Designing a minibinder against an HNH endonuclease

The target is an HNH endonuclease from unclassified Zobellviridae.

Target sequence: MAVPKTRAGGTMTESAYRSFIKSGLRQKSRRWAPLYQALDDAYVGKKTNKATGRLAKHYECKHCKEYFPAKNVAVDHIHPVVRLSGFVSWDDVVDRLFVEKHMLQVLCTECHHCKTQAERKLARDMKKDEKLLLNFTDMDKDEQEAAINKVAAIIKQERAL

Starting binder sequence: FDYDDLDDATVAVLGKMFDRWLEEEGLPPNELPGKAKFFNPDRTPTPLFKKFAREYLGEDFDQ

Predicted complex (target, then binder):
């Protein structure tokens, strides 16, 4: 059975409507000054780019502690912008999106991918398992971060095999 | 990067990073205020700002 399209003159589900708005907020957030401050704090100087053999500016990945050129890192929100348990409110989204630099981290492409996959896996599992949802929701931010990073590390190990 | 998407606070942060990058590259300092540091009078990004964005920030401009 299809989810009803109750928004935008019958063109969007509620979920599509939230995604439409969130994408605009995320686009604006790409120019958020603390993102550049976090990136600058991770700068470690010029190093030889292993792929090209040329000197390039490198940044430290918070997870693996290795150094990567600018194109191979991303600034990551330590805590998911939308809670893994689901949407709460637009105030919650804005507060978690436009954070100060200590709530941001620089990750290499691989570590960022593994963290993103861990977040997606946990969100899917919580939809299917109410005990997991309640357990995760009862965690504080530091415990939630540790749980995400534990799953991300498992995913990274599996990808290396 | 769009001229209209950058607020004064972000311009200030990028300006400091840009000044450091210029010094590291042995390029002349840029003393222009605000957005003039990064954009031509027609509000297109300067070639030097594009190079900074690509090399320092890891960001590409449009096609």
């Amino acid at each position: 059975m299809a989810v009803p399209k109750t928004r935008a003159g019958g063109t969007m589900t509620e979920s599509a409507y939230r995604s439409f708005i969130k994408s605009g907020l995320r686009q604006k957030s790409r120019r958020w000054a603390p993102l550049y401050q976090a990136l600058d704090d991770a700068y470690v100087g010029k190093k030889t780019n292993k792929a090209t053999g040329r000197l390039a500016k490198h940044y430290e990945c918070k997870h693996c502690k290795e150094y990567f050129p600018a194109k191979n890192v991303a600034v990551d929100h330590i805590h998911p912008v939308v809670r893994l348990s689901g949407f709460v409110s637009w105030d919650d989204v804005v507060d978690r999106l436009f954070v100060e630099k200590h709530m941001l981290q620089v990750l290499c492409t691989e570590c960022h991918h593994c963290k993103t996959q861990a977040e997606r896996k946990l969100a899917r599992d919580m939809k299917k398992d109410e005990k997991l949802l309640l357990n995760f929701t009862d965690m504080d931010k530091d415990e939630q971060e540790a749980a995400i990073n534990k799953v991300a590390a498992i995913i990274k190990q599996e990808r290396a095999l | 990067f769009d001229y209209d998407d950058l607020d004064d606070a972000t311009v200030a942060v990028l300006g400091k990073m840009f000044d450091r990058w210029l010094e590291e590259e042995g390029l002349p300092p840029n003393e222009l205020p605000g957005k003039a540091k990064f954009f031509n009078p027609d509000r297109t990004p300067t070639p030097l700002f594009k190079k900074f964005a690509r090399e320092y920030l890891g960001e590409d401009f449009d096609q």

Every structure described here, and every gain, loss or lack of effect, is computed rather than measured.

1. The starting binder is our first reference, the design to beat. Its loop residue Leu6 rests against the target's Arg31, while Glu25, in its first helix, forms salt bridges with the target's Lys46 and Lys57. Might Leu6Ile with Glu25Tyr be expected to bind more poorly? Yes, poorer binding is expected, and the variant has no reliable modelled position on the target. Tyrosine cannot replace glutamate's negative charge, a plausible cause, though isoleucine's different shape may also matter.

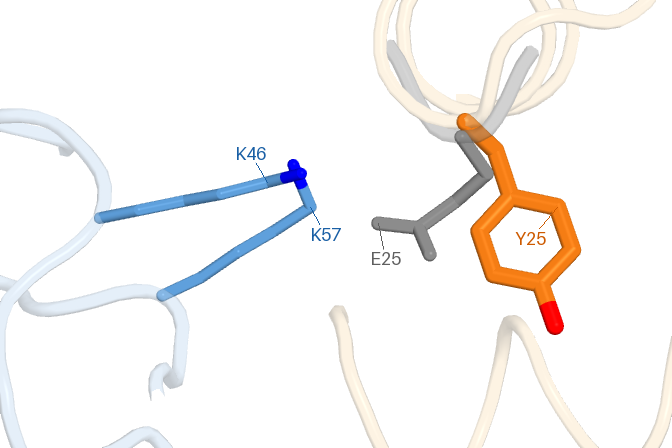
Glu25Tyr beside the target's Lys46 and Lys57, with the old side chain gray, the new one orange and target residues blue. Throughout, dashed lines are the polar contacts of just the one model drawn; the text goes by what most predictions agree on, which may be fewer bonds.

2. The binder's Phe1, at the chain's start, lies against the target's Arg31 and Tyr36; Met17, in the first helix, lies against Tyr36 and Asp40. Would Phe1Leu with Met17Asp hurt binding? Yes, it is predicted to hurt badly, leaving no dependable binding arrangement. Aspartate would bring a negative charge near Asp40 and remove nonpolar cover from Tyr36, although the loss of Phe1's ring could contribute.

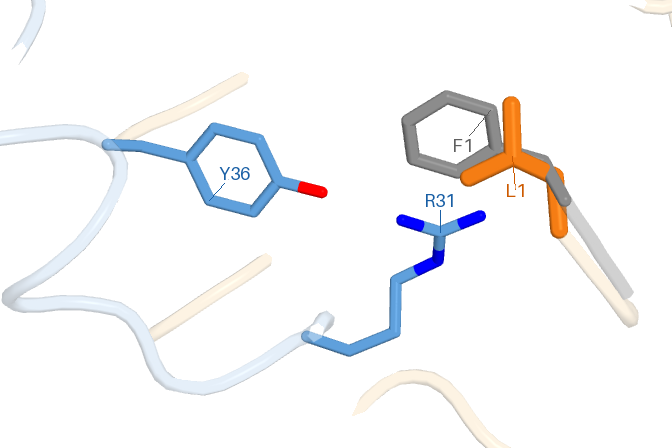
Phe1Leu, overlaid on the reference's pose, with the target's Arg31 and Tyr36.

3. Gly58, just past the binder's second helix, only grazes the target's Ala70 and Lys71. Is Gly58Leu worth making? Probably not; binding is predicted to fall, and the binder's placement becomes uncertain. There may be little room for a side chain, or the loop may need a backbone bend that glycine makes easily.

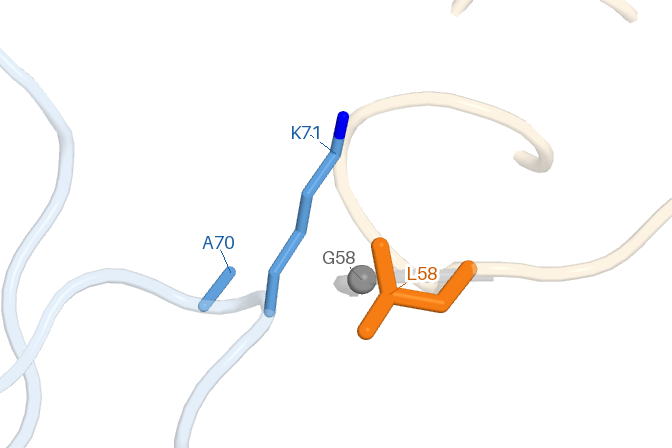
Gly58Leu near the target's Ala70 and Lys71.

4. Next along that loop, Glu59 forms a salt bridge with the target's Arg31 and a hydrogen bond with its Tyr36. Is the interaction likely to be reinforced by Glu59Ala? No, it is likely undermined, and no convincing complex emerges. Alanine's methyl group can make neither bond, which suggests that these polar links help anchor the binder.

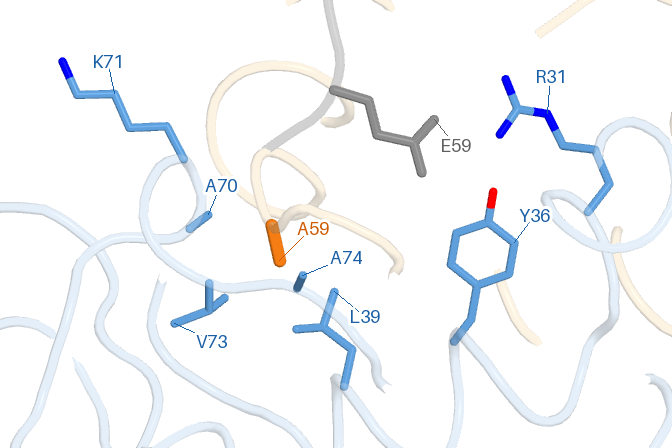
Glu59Ala, overlaid on the reference's pose, with target residues including Arg31, Tyr36 and Leu39.

5. Return to the binder's Gly58 and its faint contact with the target's Ala70 and Lys71. Does Gly58Trp improve the fit? No, predicted binding worsens sharply, with no trustworthy pose. Tryptophan fares worse than the smaller leucine, as one would expect if space here is tight.

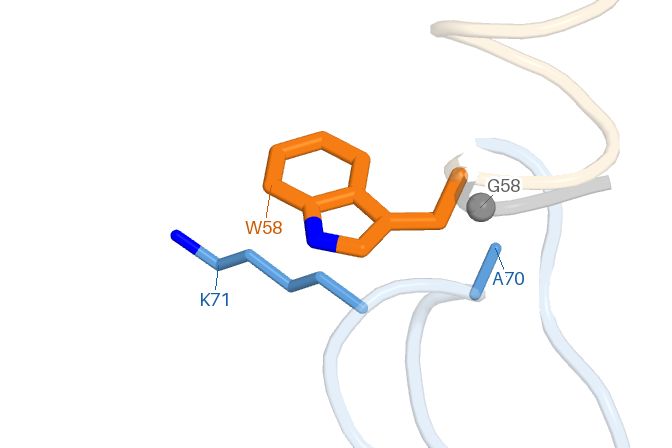
Gly58Trp near the target's Ala70 and Lys71.

6. Thr10, in the binder's first helix, hydrogen bonds to the target's backbone at Arg31 and Ala33 and touches Tyr36. Might Thr10Arg be expected to weaken binding when paired with Glu25Pro, at the glutamate bridging the target's Lys46 and Lys57? Yes, much poorer binding is expected, and the complex is left unresolved. Arginine is probably too long for threonine's close approach, while proline removes a charge and tends to disrupt helices. Either could be responsible.

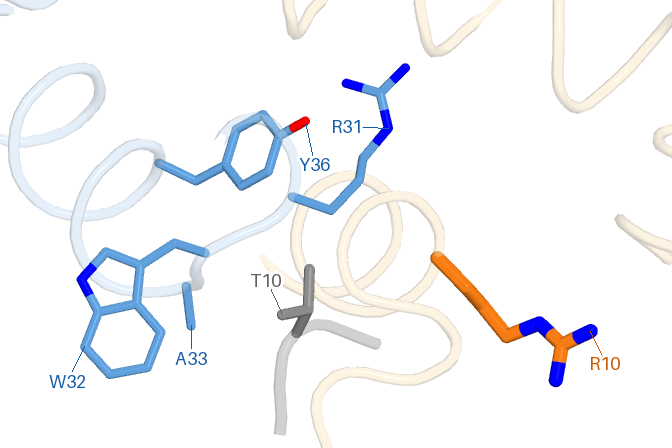
Thr10Arg, overlaid on the reference's pose, with the target's Arg31, Trp32, Ala33 and Tyr36.

7. The binder's Phe1 touches the target's Arg31 and Tyr36, whereas its loop residue Arg43 has no lasting contact. Would Phe1Met with Arg43Gly hurt binding? Yes, it is predicted to hurt, and no clear docking position is found. Losing the ring may cost packing, or glycine may loosen the binder's loop; this pair cannot tell us which.

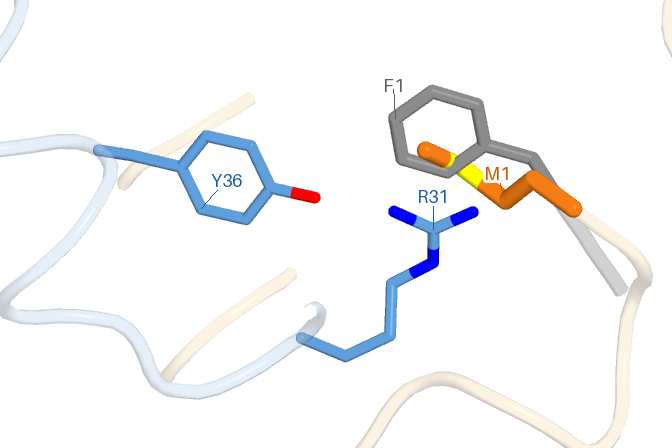
Phe1Met with the target's Arg31 and Tyr36.

8. Glu24, in the binder's first helix, lies against the target's Tyr43, hydrogen bonds to it and forms a salt bridge with Lys57. Is Glu24Trp worth making? Probably not; binding is predicted to fall, and the pose is no longer secure. A large neutral ring seems a poor substitute for a carboxylate that serves two polar partners.

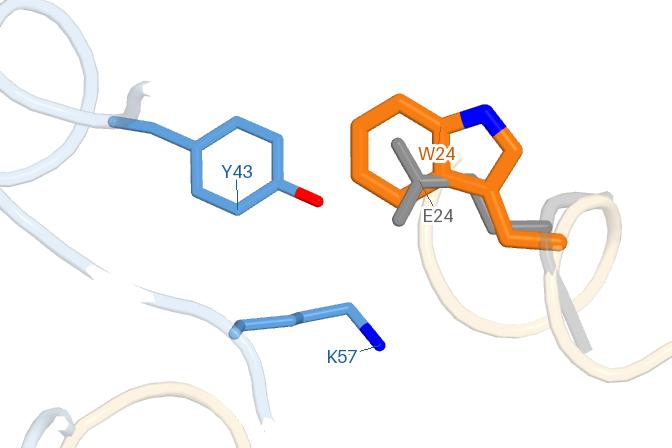
Glu24Trp with the target's Tyr43 and Lys57.

9. Leu14, in the same helix, presses against the target's Tyr36. Is the interaction likely to be reinforced by Leu14Ala? No, it is likely undermined, with the binder's position in doubt. Alanine is probably too short to reach the ring and may leave a gap in the nonpolar packing around it.

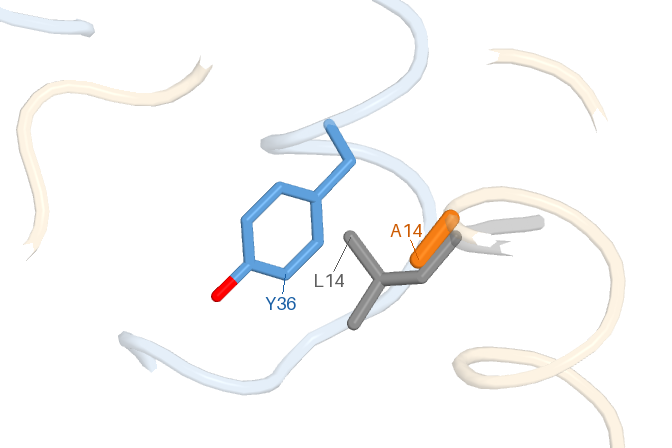
Leu14Ala with the target's Tyr36.

10. Consider again the binder's Phe1, against the target's Arg31 and Tyr36, and Met17, against Tyr36 and Asp40. Does Phe1Ile with Met17Tyr improve complementarity? No, predicted binding becomes far worse, and no credible arrangement remains. A stiff ring may not fit where flexible methionine does, but isoleucine's share of the loss is unknown.

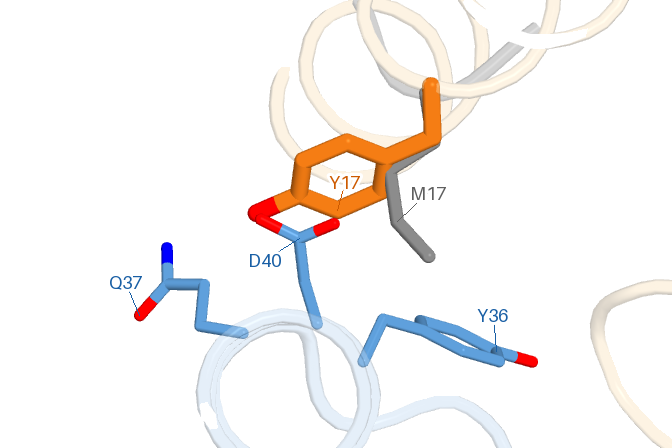
Met17Tyr with the target's Tyr36, Gln37 and Asp40.

11. Val13, in the binder's first helix, contacts the target's Tyr36 and Gln37, and Leu57, in its second helix, also meets Tyr36. Might Val13Asp with Leu57Ile be expected to bind more poorly? Yes, far poorer binding is expected, without a settled pose. Burying a charge beside the ring is probably costly, and isoleucine's branching near the backbone could further disturb the packing.

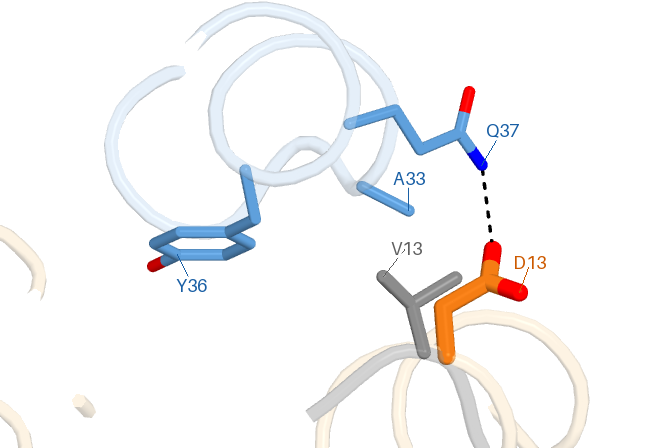
Val13Asp with the target's Ala33, Tyr36 and Gln37.

12. Tyr56, in the binder's second helix, hydrogen bonds to the target's Asp40, rests on Lys57 and makes a backbone hydrogen bond with Tyr59. Would Tyr56His hurt binding alongside Thr10Ile, at the threonine bonded to the target's backbone? Yes, the pair is predicted to hurt, and the docking is uncertain. Isoleucine lacks threonine's hydroxyl, and histidine is shorter and more polar than tyrosine, so both sites may suffer.

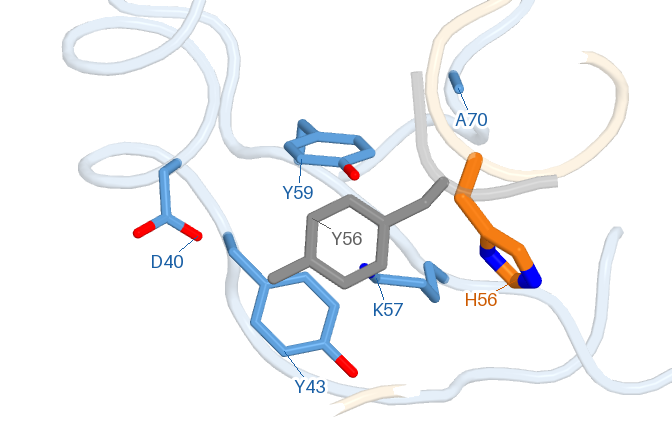
Tyr56His with the target's Asp40, Tyr43, Lys57, Tyr59 and Ala70.

13. In the reference, Phe1 still meets the target's Arg31 and Tyr36, and Glu25 pairs with its Lys46 and Lys57. Is Phe1Met with Glu25Arg worth making? Probably not; binding is predicted to fall steeply, with no firm placement. The drop exceeds that of round 7, which also had Met1, so repulsion between arginine and the two lysines is a reasonable suspect.

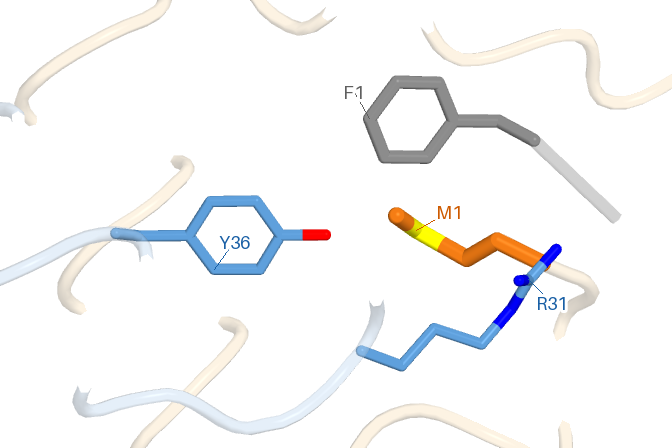
Phe1Met with the target's Arg31 and Tyr36.

14. The binder's Tyr56 reaches the target's Asp40, Lys57 and Tyr59, while Glu59 holds its Arg31 and Tyr36. Is the interaction likely to be reinforced by Tyr56Trp with Glu59Val? No, it is likely undermined severely, and the complex cannot be placed with confidence. Valine, like alanine in round 4, gives up glutamate's polar bonds, and tryptophan's bulk may add crowding.

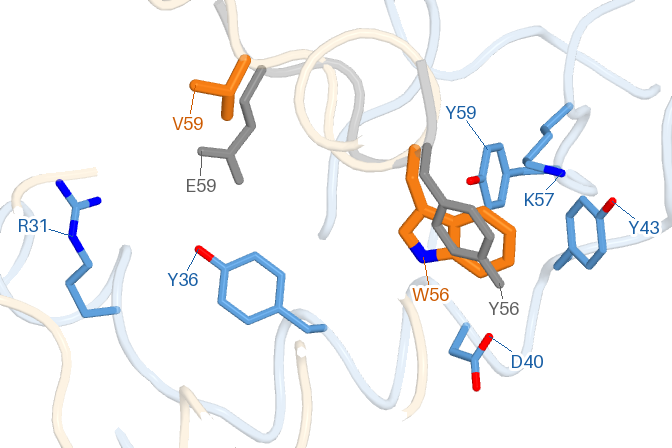
Tyr56Trp and Glu59Val with the target's Arg31, Tyr36, Asp40, Tyr43, Lys57 and Tyr59.

15. Two aromatic binder residues are next: Phe1, on the target's Arg31 and Tyr36, and Tyr56, beside its Asp40, Lys57 and Tyr59. Does Phe1Met with Tyr56Ile improve complementarity? Yes, predicted binding improves, and this becomes the reference. Met1 keeps contact with Arg31, and Ile56 rests on Lys57 without the hydrogen bond to Asp40. Elsewhere, the binder's Lys16 pairs with Asp40, Asp5 meets Arg31 and Arg20 meets Tyr43, while the Leu6–Arg31, Thr10–Ala33 and Glu24–Lys57 links (binder first) lapse. Compact isoleucine may let the helices settle differently, though neither change is tested alone.

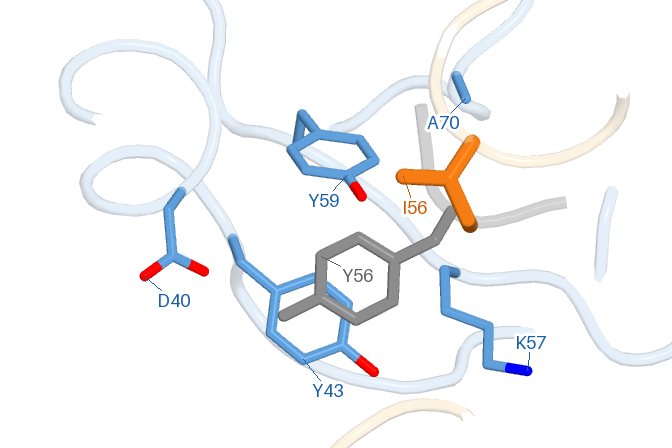
Tyr56Ile with the target's Asp40, Tyr43, Lys57, Tyr59 and Ala70.

16. Neither Glu23, in the binder's first helix, nor its loop residue Pro33 touches the target consistently. Might Glu23Arg with Pro33Lys be expected to bind more poorly? No; it should bind better, and both changes join the reference. Neither new side chain makes a steady contact. The binder's Leu6 regains the target's Arg31, Thr10 bonds again to Ala33 and Glu25 bridges to Lys46, while Lys16 loses Asp40 and Glu24 loses contacts with Lys46 and Lys57. The effect appears indirect, and the contacts do not reveal its cause.

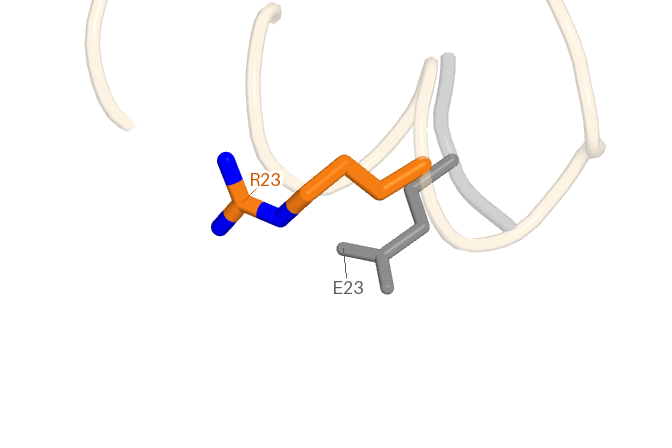
Glu23Arg, with no target residue close enough to be drawn.

17. The binder's Thr10 now bonds to the target's backbone at Arg31 and Ala33 and packs against Ala33 and Tyr36; Ile56 touches Lys57 and has a backbone bond to Tyr59. Would Thr10Val with Ile56Tyr hurt binding? Yes, it is predicted to hurt greatly. Val10 keeps the packing but loses the hydrogen bonds, and Leu6 slips off Arg31. Tyr56 keeps isoleucine's contacts and adds Tyr43. Since valine nearly matches threonine's shape, the missing hydroxyl is a likely factor, though restoring tyrosine may also cost something.

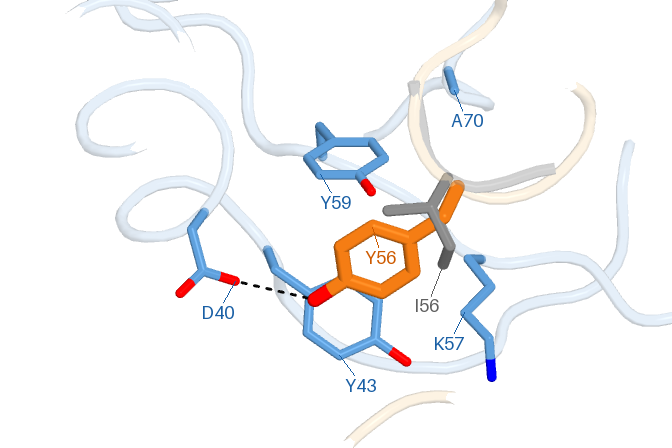
Ile56Tyr with the target's Asp40, Tyr43, Lys57, Tyr59 and Ala70.

18. In the reference, Met17 rests on the target's Asp40, and Glu59 binds its Arg31 and Tyr36. Is Met17Lys with Glu59Gln worth making? Probably not; a large fall in binding is predicted, with no well-defined pose. Lysine could in principle pair with Asp40, but it puts a charge among nonpolar neighbours, and neutral glutamine cannot keep the salt bridge to Arg31. Both may contribute.

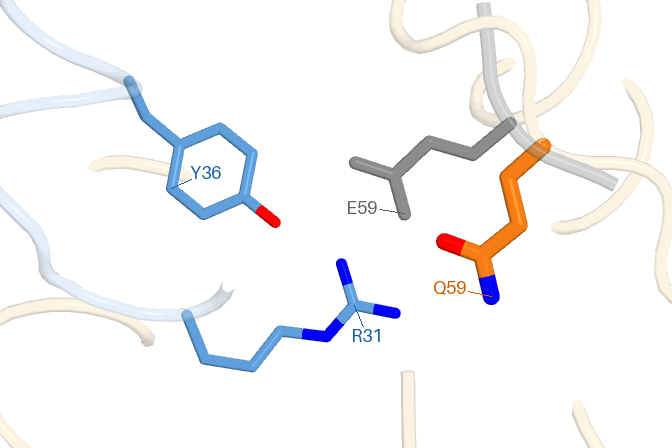
Glu59Gln, overlaid on the reference's pose, with the target's Arg31 and Tyr36.

19. Trp21, in the binder's first helix, only brushes the target's Lys57. Is the interaction likely to be reinforced by Trp21Phe? Yes, it is likely reinforced, and the change is kept. Phe21 packs against Lys57, perhaps because the smaller ring sits more snugly along the lysine's hydrocarbon stem.

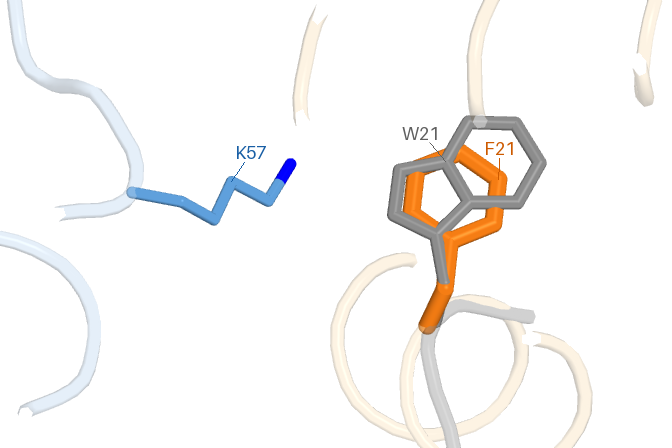
Trp21Phe with the target's Lys57.

The best design overall is that of round 19, carrying Phe1Met, Trp21Phe, Glu23Arg, Pro33Lys and Tyr56Ile. It is predicted to bind far better than the starting binder, with a confidently modelled interface.

Final binder sequence: MDYDDLDDATVAVLGKMFDRFLREEGLPPNELKGKAKFFNPDRTPTPLFKKFAREILGEDFDQ

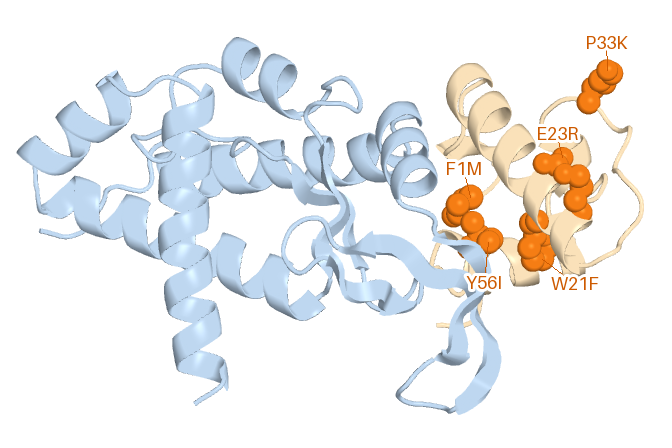
The whole final complex, with the target pale blue, the binder pale orange and side chains that differ from the start as orange spheres.

What does this target want? The predictions favor nonpolar cover for its Tyr36, supplied by the binder's Val13, Leu14, Met17 and Leu57. Beside this patch, they favor the small hydroxyl-bearing Thr10 for bonding to the target's backbone, and Glu59 for holding Arg31 and Tyr36, with the binder's Met1, Asp5 and Leu6 also resting on Arg31.

Farther along, they favor matched charges and polar partners: the binder's Arg20 with the target's Asp40, Glu24 with Tyr43, Glu25 with Lys46 and Lys57, and Glu55 with Lys57. Moderately sized hydrophobic residues, Phe21 and Ile56 in the binder, suit the stem of that same lysine.

The predictions disfavor bulk at the binder's Gly58, shortening Leu14 and replacing Glu24 with a large ring or Glu59 with a neutral residue. On the less certain evidence of paired changes, they also argue against charges at 13 or 17, losing the hydroxyl at 10 and losing the negative charge at 25.